Editing a minibinder against bacterial mannose-6-phosphate isomerase

The starting design is a 70-residue minibinder with three helices, and it has no well-defined placement on its target, a bacterial mannose-6-phosphate isomerase. All structures and outcomes here are computed, and none has been measured.

Target sequence: MIRWEAALPLPWPCGDLHRATCERSLLLPAGCHRIRSGERWSSVSESQNDKVNLAEKLQQFTECWSPRIVGELNGQHVKLAKLEGEFVWHHHEREDELFLVLQGHLSIHLRDRIVELDEGEFFIVPRGVEHKPVTEAETHVLLLEPTSTLNTGNVRNDRTVDVPRRL

Starting binder: QLSGEEAEARFAARLEALEAFRDLYTKDQLNKKLERLMKYFLREAGDNISGEELQRAQEKAQAFYNRYIQ

Co-folded model of the target and the binder:
């Protein structure tokens, strides 16, 4: 008979923990100021540099394998992506790529091993290293990578996103 | 949240995929993936899972375990 820790969802204990000590999540601090001239995009105000709430950004799209830019710093994009199933084997000739798991589980297949990432973990795929992201269920990740990075790297196919949308 | 029926269907499909590609993984990896499939099933349906749906999913997981992991 199987003996996992797999069971009904474990409830968060509601003991002495009140609003003050457990309300904080991991947040990326607001970074560099970004100025946009003149254009009005929606009823929301033209944004000055402000904090980014990842959960709110993740609610703004549903497409898998279609990264969204949510920030930019030091020549790099901060992107959010939803992953489900498996991607393609590829590499980035000149870019290192950080994968941080926000929700779910990510298996990064390398040719010699598999890197397993749970929530709150990250791995940096070095430039030139062939890899394939794989998931069992919808998984949400933050990517940090140069603005030059093509999501399919050295491969072009129907999943290639040349110009990711900004959120 | 999904209905129990929708969650059970997703579990079955994911288990079939895991079975089809099982040779890519070590037994330890298969066991962890099997456990995650059950966690996803429970999380996606929440309170909408009947006892019968839960039992069927557990029986499928146990059969997979006995055949490919044990």

Do the binder edits Arg36Lys in helix 2 and Tyr65Lys in helix 3, where neither old residue has a known contact, compromise binding relative to the start? Yes, predicted binding is worse. The binder remains unplaced, so contacts offer no explanation.

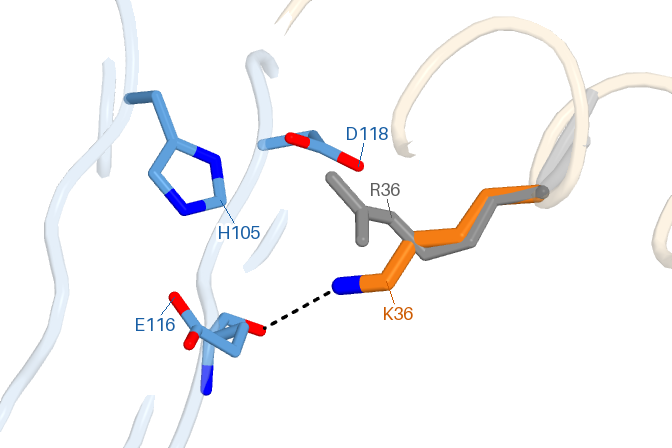
Arg36Lys near the target's His105, Glu116 and Asp118, with the old side chain gray, the new one orange and target residues blue. In every panel, a dashed line is a polar contact in that particular model; some don't hold up in repeat predictions, and the text doesn't count them.

Is Gln29Asn, which shortens a helix 2 amide with no known partner, a neutral change? No, it is predicted to be detrimental, and the binder still has no reliable position.

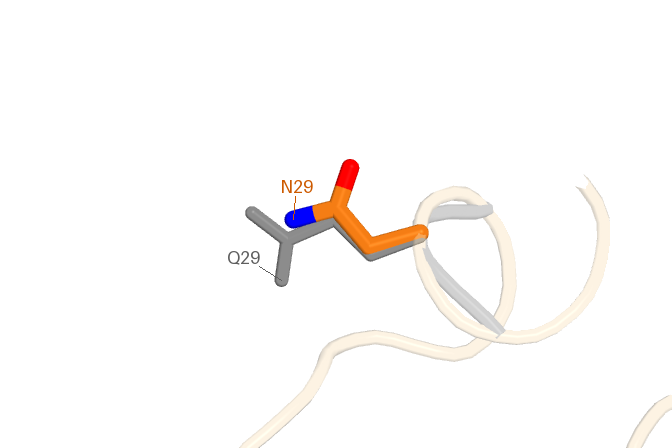
Gln29Asn, with no target residue near enough to draw.

Claim: Arg14Tyr in helix 1, with Arg36Lys and Leu37Ala in helix 2, makes a better binder from the unplaced start. Agree or disagree? Disagree; it is predicted to bind worse. Trading a charge for a ring and trimming a leucine produce no clear interface.

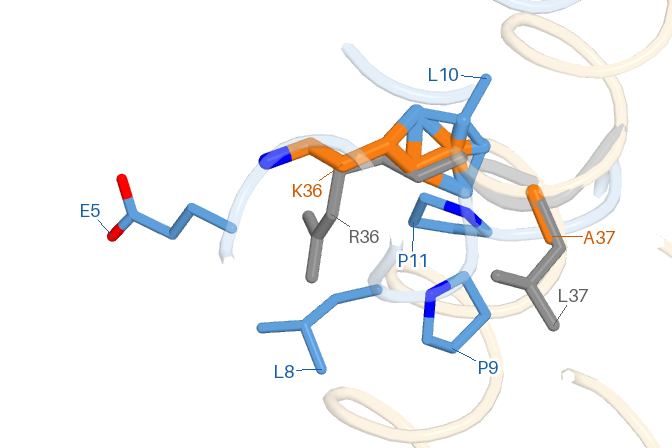
Arg36Lys and Leu37Ala near the target's Glu5, Leu8 and Leu10.

How do Arg14Asn and Arg36His, replacing two arginines with no assigned contacts, look for binding? Poor; predicted binding deteriorates. The variant gives up positive charge and stays unplaced.

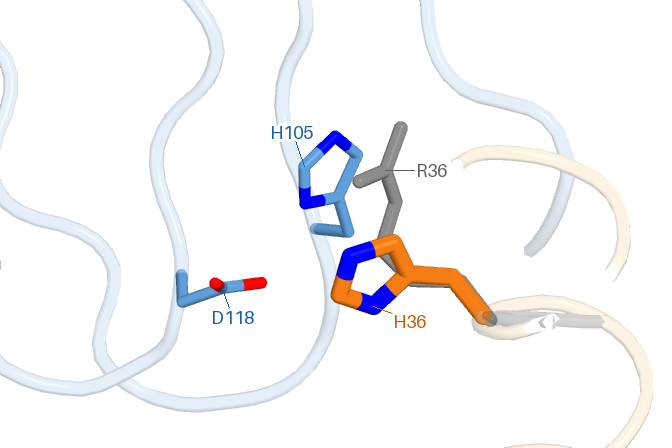
Arg36His near the target's His105 and Asp118.

Would Arg14Tyr, Arg36Lys and Tyr65Leu, one edit in each helix of the unplaced binder, be a gain or a loss? A predicted loss. Position 65 stays hydrophobic this time, but no dependable pose emerges.

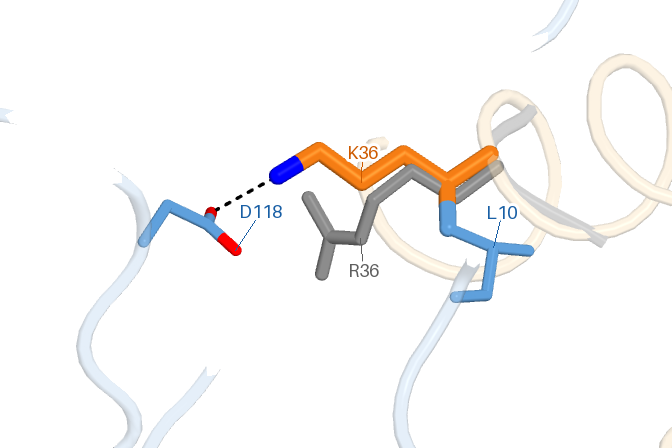
Arg36Lys near the target's Leu10 and Asp118.

Do Gln29Glu and Lys39Arg in helix 2, with Glu53Asp in helix 3, all at sites without known partners, compromise binding? Yes, in the prediction they do. The edits add one negative charge overall, and placement remains uncertain.

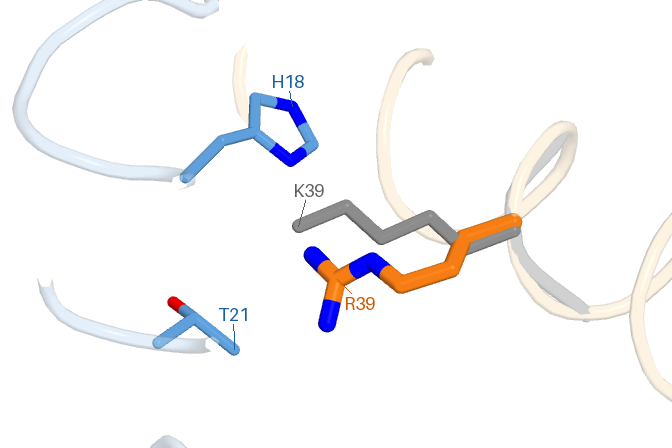
Lys39Arg near the target's His18 and Thr21.

Is pairing Arg14Phe with Tyr25Val, in the loop after helix 1, neutral, given no established contact for either old residue? No, the pair is predicted to be detrimental. Neither new hydrophobic side chain finds a reliable partner.

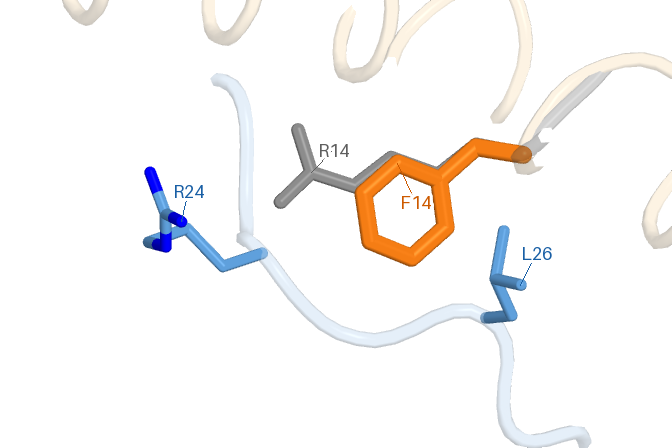
Arg14Phe near the target's Arg24 and Leu26.

Claim: Arg14Tyr and Arg36Tyr, putting rings in place of two arginines without defined contacts, improve on the start. Agree or disagree? Disagree; modelled binding is worse, again without a settled pose. Every variant so far lacking either arginine has fared worse, though always with other edits present.

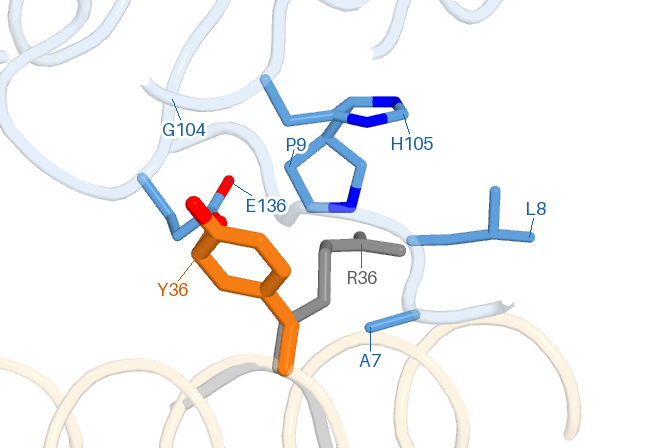
Arg36Tyr near the target's Leu8, His105 and Glu136.

How does Arg14Asn with Glu35Pro and Lys39Ala in helix 2 look, when none of the old residues has a known contact? Poor; predicted binding declines and the binder stays unplaced. Proline lacks a backbone hydrogen-bond donor and may disrupt the helix.

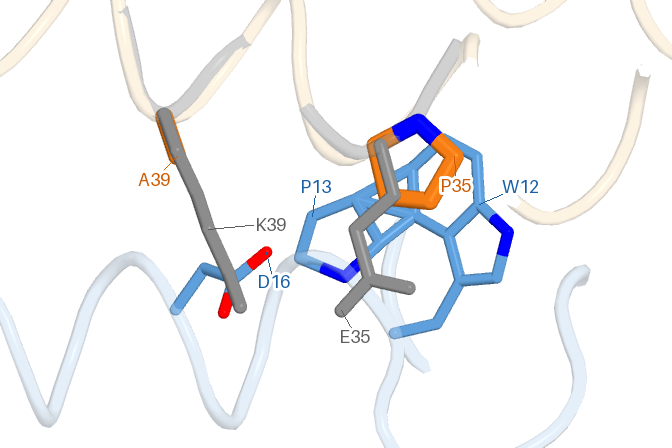
Glu35Pro and Lys39Ala near the target's Trp12, Pro13 and Asp16.

Would Ala17Arg and Phe21Leu, a turn apart in helix 1 and without defined contacts, be a gain or a loss? A predicted gain, and the binder now takes a definite position. Arg17 lies against the target's Gly85 and hydrogen-bonds to the backbone of Glu136, while Leu21 rests on Glu86. A long positive side chain plausibly suits these acidic loops, although the two edits share the credit. Both are carried forward.

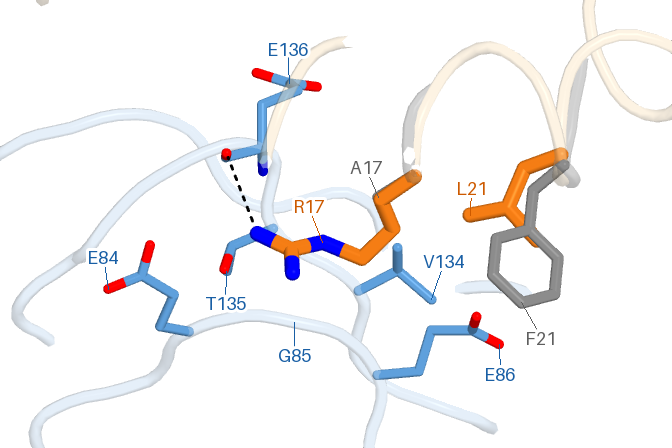
Ala17Arg and Phe21Leu near the target's Glu84, Gly85, Glu86 and Glu136.

In helix 2, Glu35 has no lasting contact and Met38 rests on the target's Trp4. Do Glu35Gln and Met38Phe compromise binding relative to the best design so far? No, they are a predicted improvement, and both stay. The pose shifts: Gln35 meets the target's Trp12 and hydrogen-bonds to the backbone of Pro13, while Phe38 only grazes Ala7. Unlike glutamate, glutamine can donate a hydrogen bond to a backbone carbonyl, which may help.

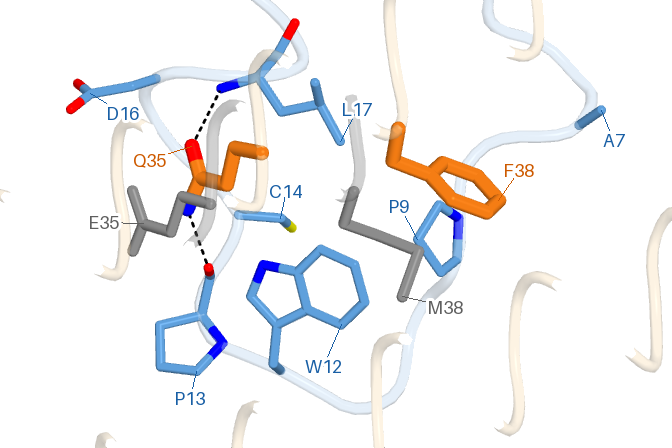
Glu35Gln and Met38Phe near the target's Ala7, Trp12 and Pro13.

The binder's Arg14 forms a salt bridge with the target's Glu84 and touches Ala137, while its Leu24 leans on His109. Is Arg14Glu with Leu24Tyr neutral? No, it is predicted to be severely detrimental, and the defined pose disappears. Putting a negative charge beside Glu84 is a likely cause, though the bulkier tyrosine could contribute.

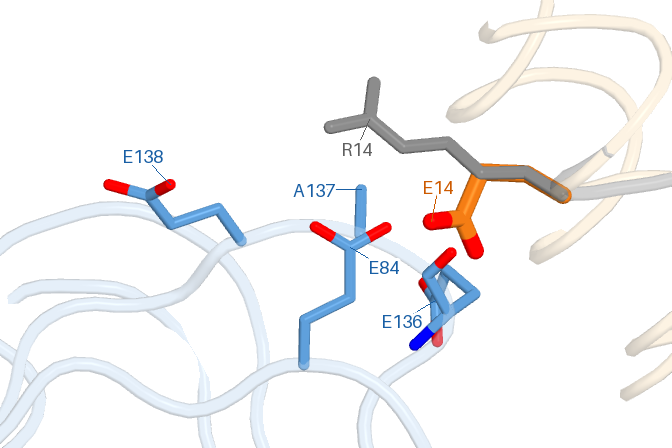
Arg14Glu near the target's Glu84, Glu136 and Glu138.

The binder's Tyr25 hydrogen-bonds to the target's His109 and lies against it and Ile114; Gln58, in helix 3, just brushes Ala7. Claim: Tyr25Lys with Gln58Leu binds better. Agree or disagree? Disagree; predicted binding is far worse, with no reliable placement. Losing the tyrosine, which supplies both a flat packing surface and a hydroxyl, is the likelier reason.

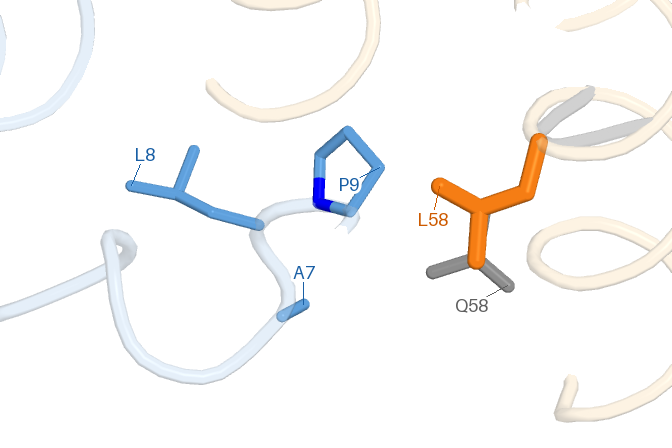
Gln58Leu near the target's Ala7, Leu8 and Pro9.

The binder's Leu21, Lys39 and Ala61 touch the target's Glu86, Leu17 and Trp12, respectively. How do Leu21Asn, Lys39Arg and Ala61Val look for binding? Unremarkable, with predicted binding about unchanged, so none is kept. In a shifted pose, Asn21 has no steady partner, Arg39 meets Trp4, and Val61 covers Pro9 and Trp12. The binder's Arg17 loses its contacts with Glu84, Gly85 and Glu136, but Arg14 takes over the hydrogen bond to the Glu136 backbone. Gains and losses may cancel.

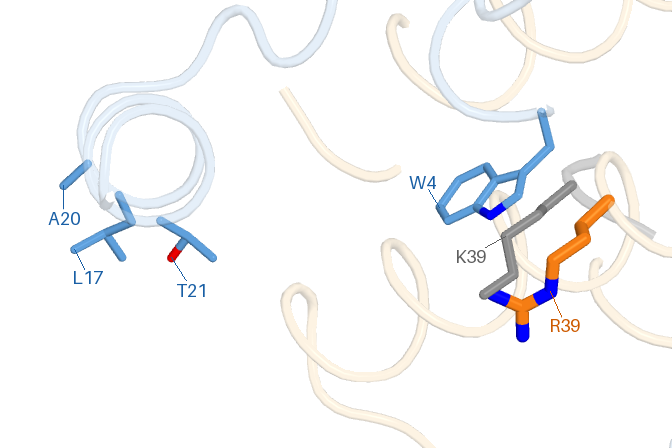
Lys39Arg near the target's Trp4, Leu17 and Thr21.

The binder's Gln35 contacts the target's Trp12 and Pro13 backbone, and Lys39 contacts Leu17. Would Gln35His with Lys39Arg be a gain or a loss? Neither one in the prediction, and the best design so far stands. His35 sits against Trp4 and Trp12, while Arg39 skims Glu23. As the binder moves, its Arg14 and Arg36 lose salt bridges to Glu84 and Glu136, perhaps offset by new contacts from Arg17, Leu18 and Tyr25 to Glu136.

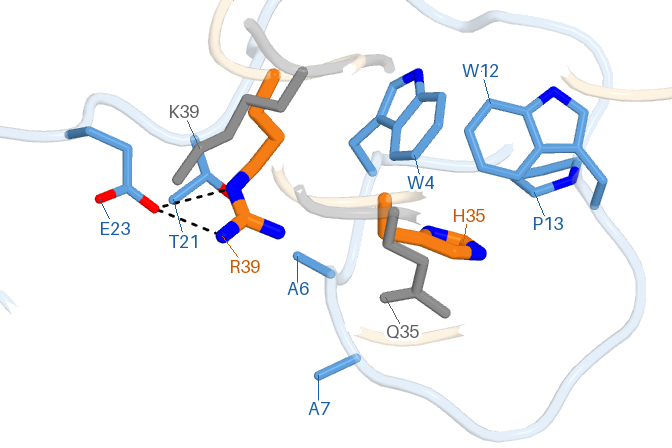
Gln35His and Lys39Arg near the target's Trp4, Trp12 and Glu23.

The binder's Leu37 rests on the target's Glu136, and Phe38 lightly touches Ala7. Do Leu37Tyr and Phe38Trp compromise binding? Yes, and the predicted drop is large. Tyr37 adds a hydrogen bond to Glu136 and Trp38 reaches Leu10, but the pose shifts. The binder's Arg14 and Arg17 both lose their salt bridges to Glu84, with Arg17 turning to Glu86. The two larger rings may push the binder out of its better fit.

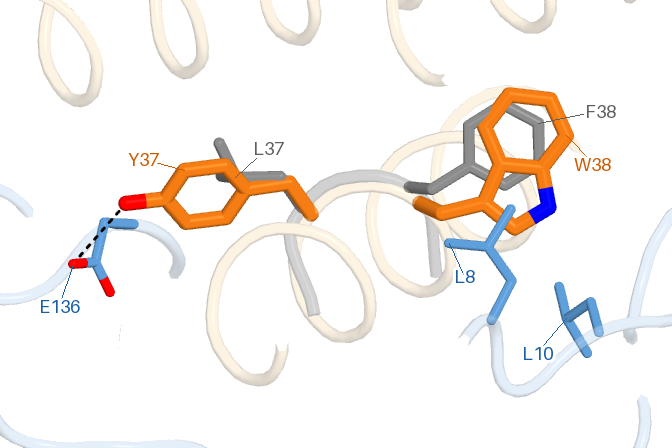
Leu37Tyr and Phe38Trp near the target's Leu8, Leu10 and Glu136.

The binder's Leu24, in helix 1, lies against the target's His109. Is Leu24Glu neutral? No, it brings a large predicted benefit and is carried forward. Glu24 keeps the packing and adds a hydrogen bond to His109, and in the shifted pose Arg17 also presses against Glu84. A carboxylate is a good partner for histidine, which seemingly outweighs the like charge of the target's nearby Glu86. As a lone edit, it earns the credit.

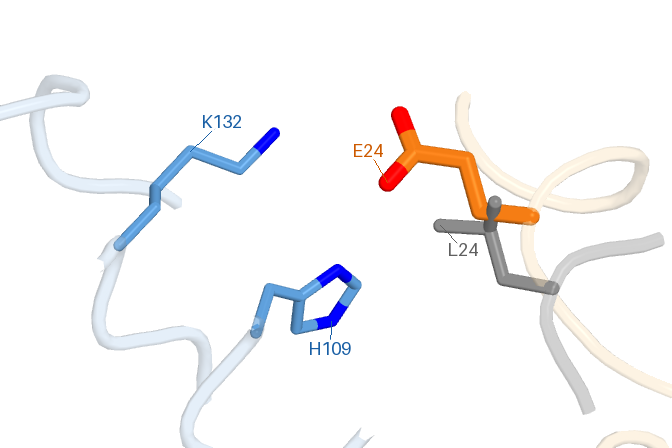
Leu24Glu near the target's His109 and Lys132.

The binder's Gln29 hydrogen-bonds to the target's Glu116, whereas Arg43 in helix 2 and Gln58 have no steady contact. Claim: Gln29Asn, Arg43Ala and Gln58Glu together beat the best design so far. Agree or disagree? Agree, the variant is predicted to bind better, and all three stay. Asn29 keeps the hydrogen bond, and Ala43 and Glu58 find no lasting partners, so their own contacts do not explain the gain. The pose shifts: the binder's Phe38 leaves Trp12, Leu34 reaches Ile2, and Gln35 engages Glu5 and the Arg3 backbone. Gln29Asn alone was unfavorable in the starting design, so context appears to matter.

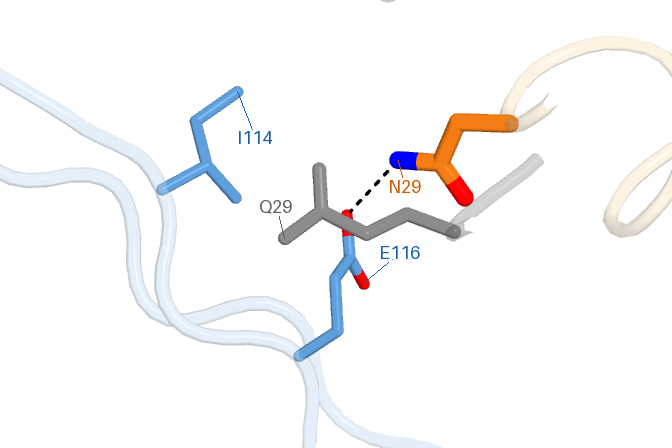
Gln29Asn near the target's Ile114 and Glu116.

The binder's Lys33 forms salt bridges with the target's Glu116 and Glu136 and hydrogen-bonds to Ser107. Its Gln35 bonds to the backbone of Arg3 and Glu5 and nestles against Trp4, Glu5 and Leu8. How do Lys33Glu and Gln35Lys look for binding? Very poor; predicted binding falls sharply and the pose becomes undefined. Glu33 would probably be repelled by both glutamates, and lysine cannot match the two-way hydrogen bonding of an amide, but the effects are not separated.

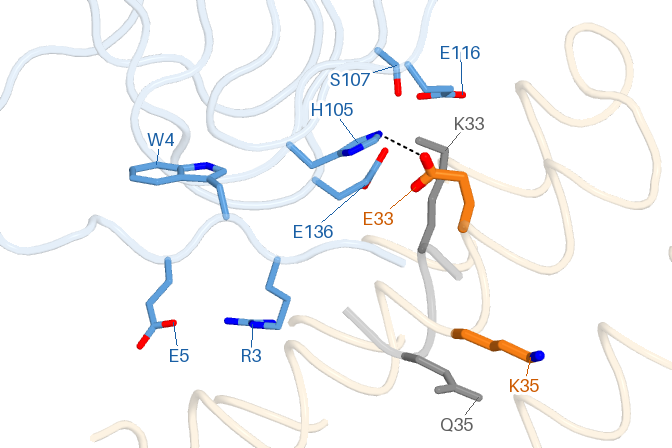
Lys33Glu and Gln35Lys near the target's Arg3, Glu5, Glu116 and Glu136.

The best design overall carries Ala17Arg, Phe21Leu, Leu24Glu, Gln29Asn, Glu35Gln, Met38Phe, Arg43Ala and Gln58Glu. It has a well-defined modelled interface and is predicted to bind far better than the start.

Final binder: QLSGEEAEARFAARLERLEALRDEYTKDNLNKKLQRLFKYFLAEAGDNISGEELQRAEEKAQAFYNRYIQ

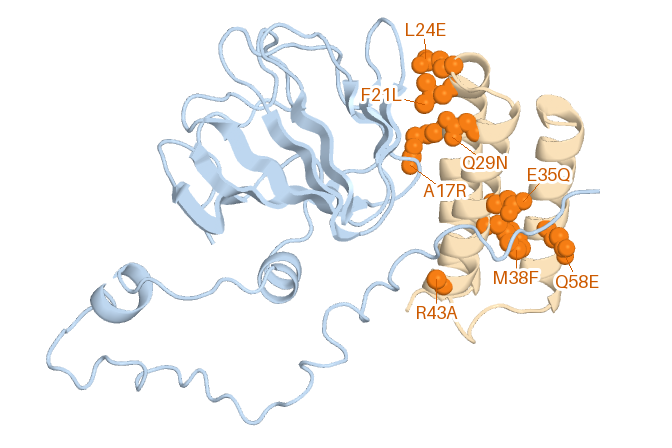
The final complex, with the target pale blue, the binder pale orange and side chains that differ from the start as orange spheres.

The predictions favor positive binder side chains facing the target's acidic residues: Arg14 and Arg17 at Glu84, Lys33 at Glu116 and Glu136, and Arg36 at Asp118 and Glu136. At the target's His109 they favor glutamate at binder position 24, the clearest single gain, although only its packing persists in the final model. Beside it, Tyr25 supplies a hydrogen bond and covers Ile114, and a small amide at 29 reaches Glu116.

The target's N-terminal stretch is met by binder side chains that bond to its backbone, Gln35, Lys39 and Gln62, and by nonpolar packing, with Leu34 and Tyr65 on Ile2 and Phe38 and Ala61 on Trp4. On evidence from combined edits, the predictions argue against acids at binder positions 14 and 33, losing the ring at 25, and enlarging 37 and 38 together.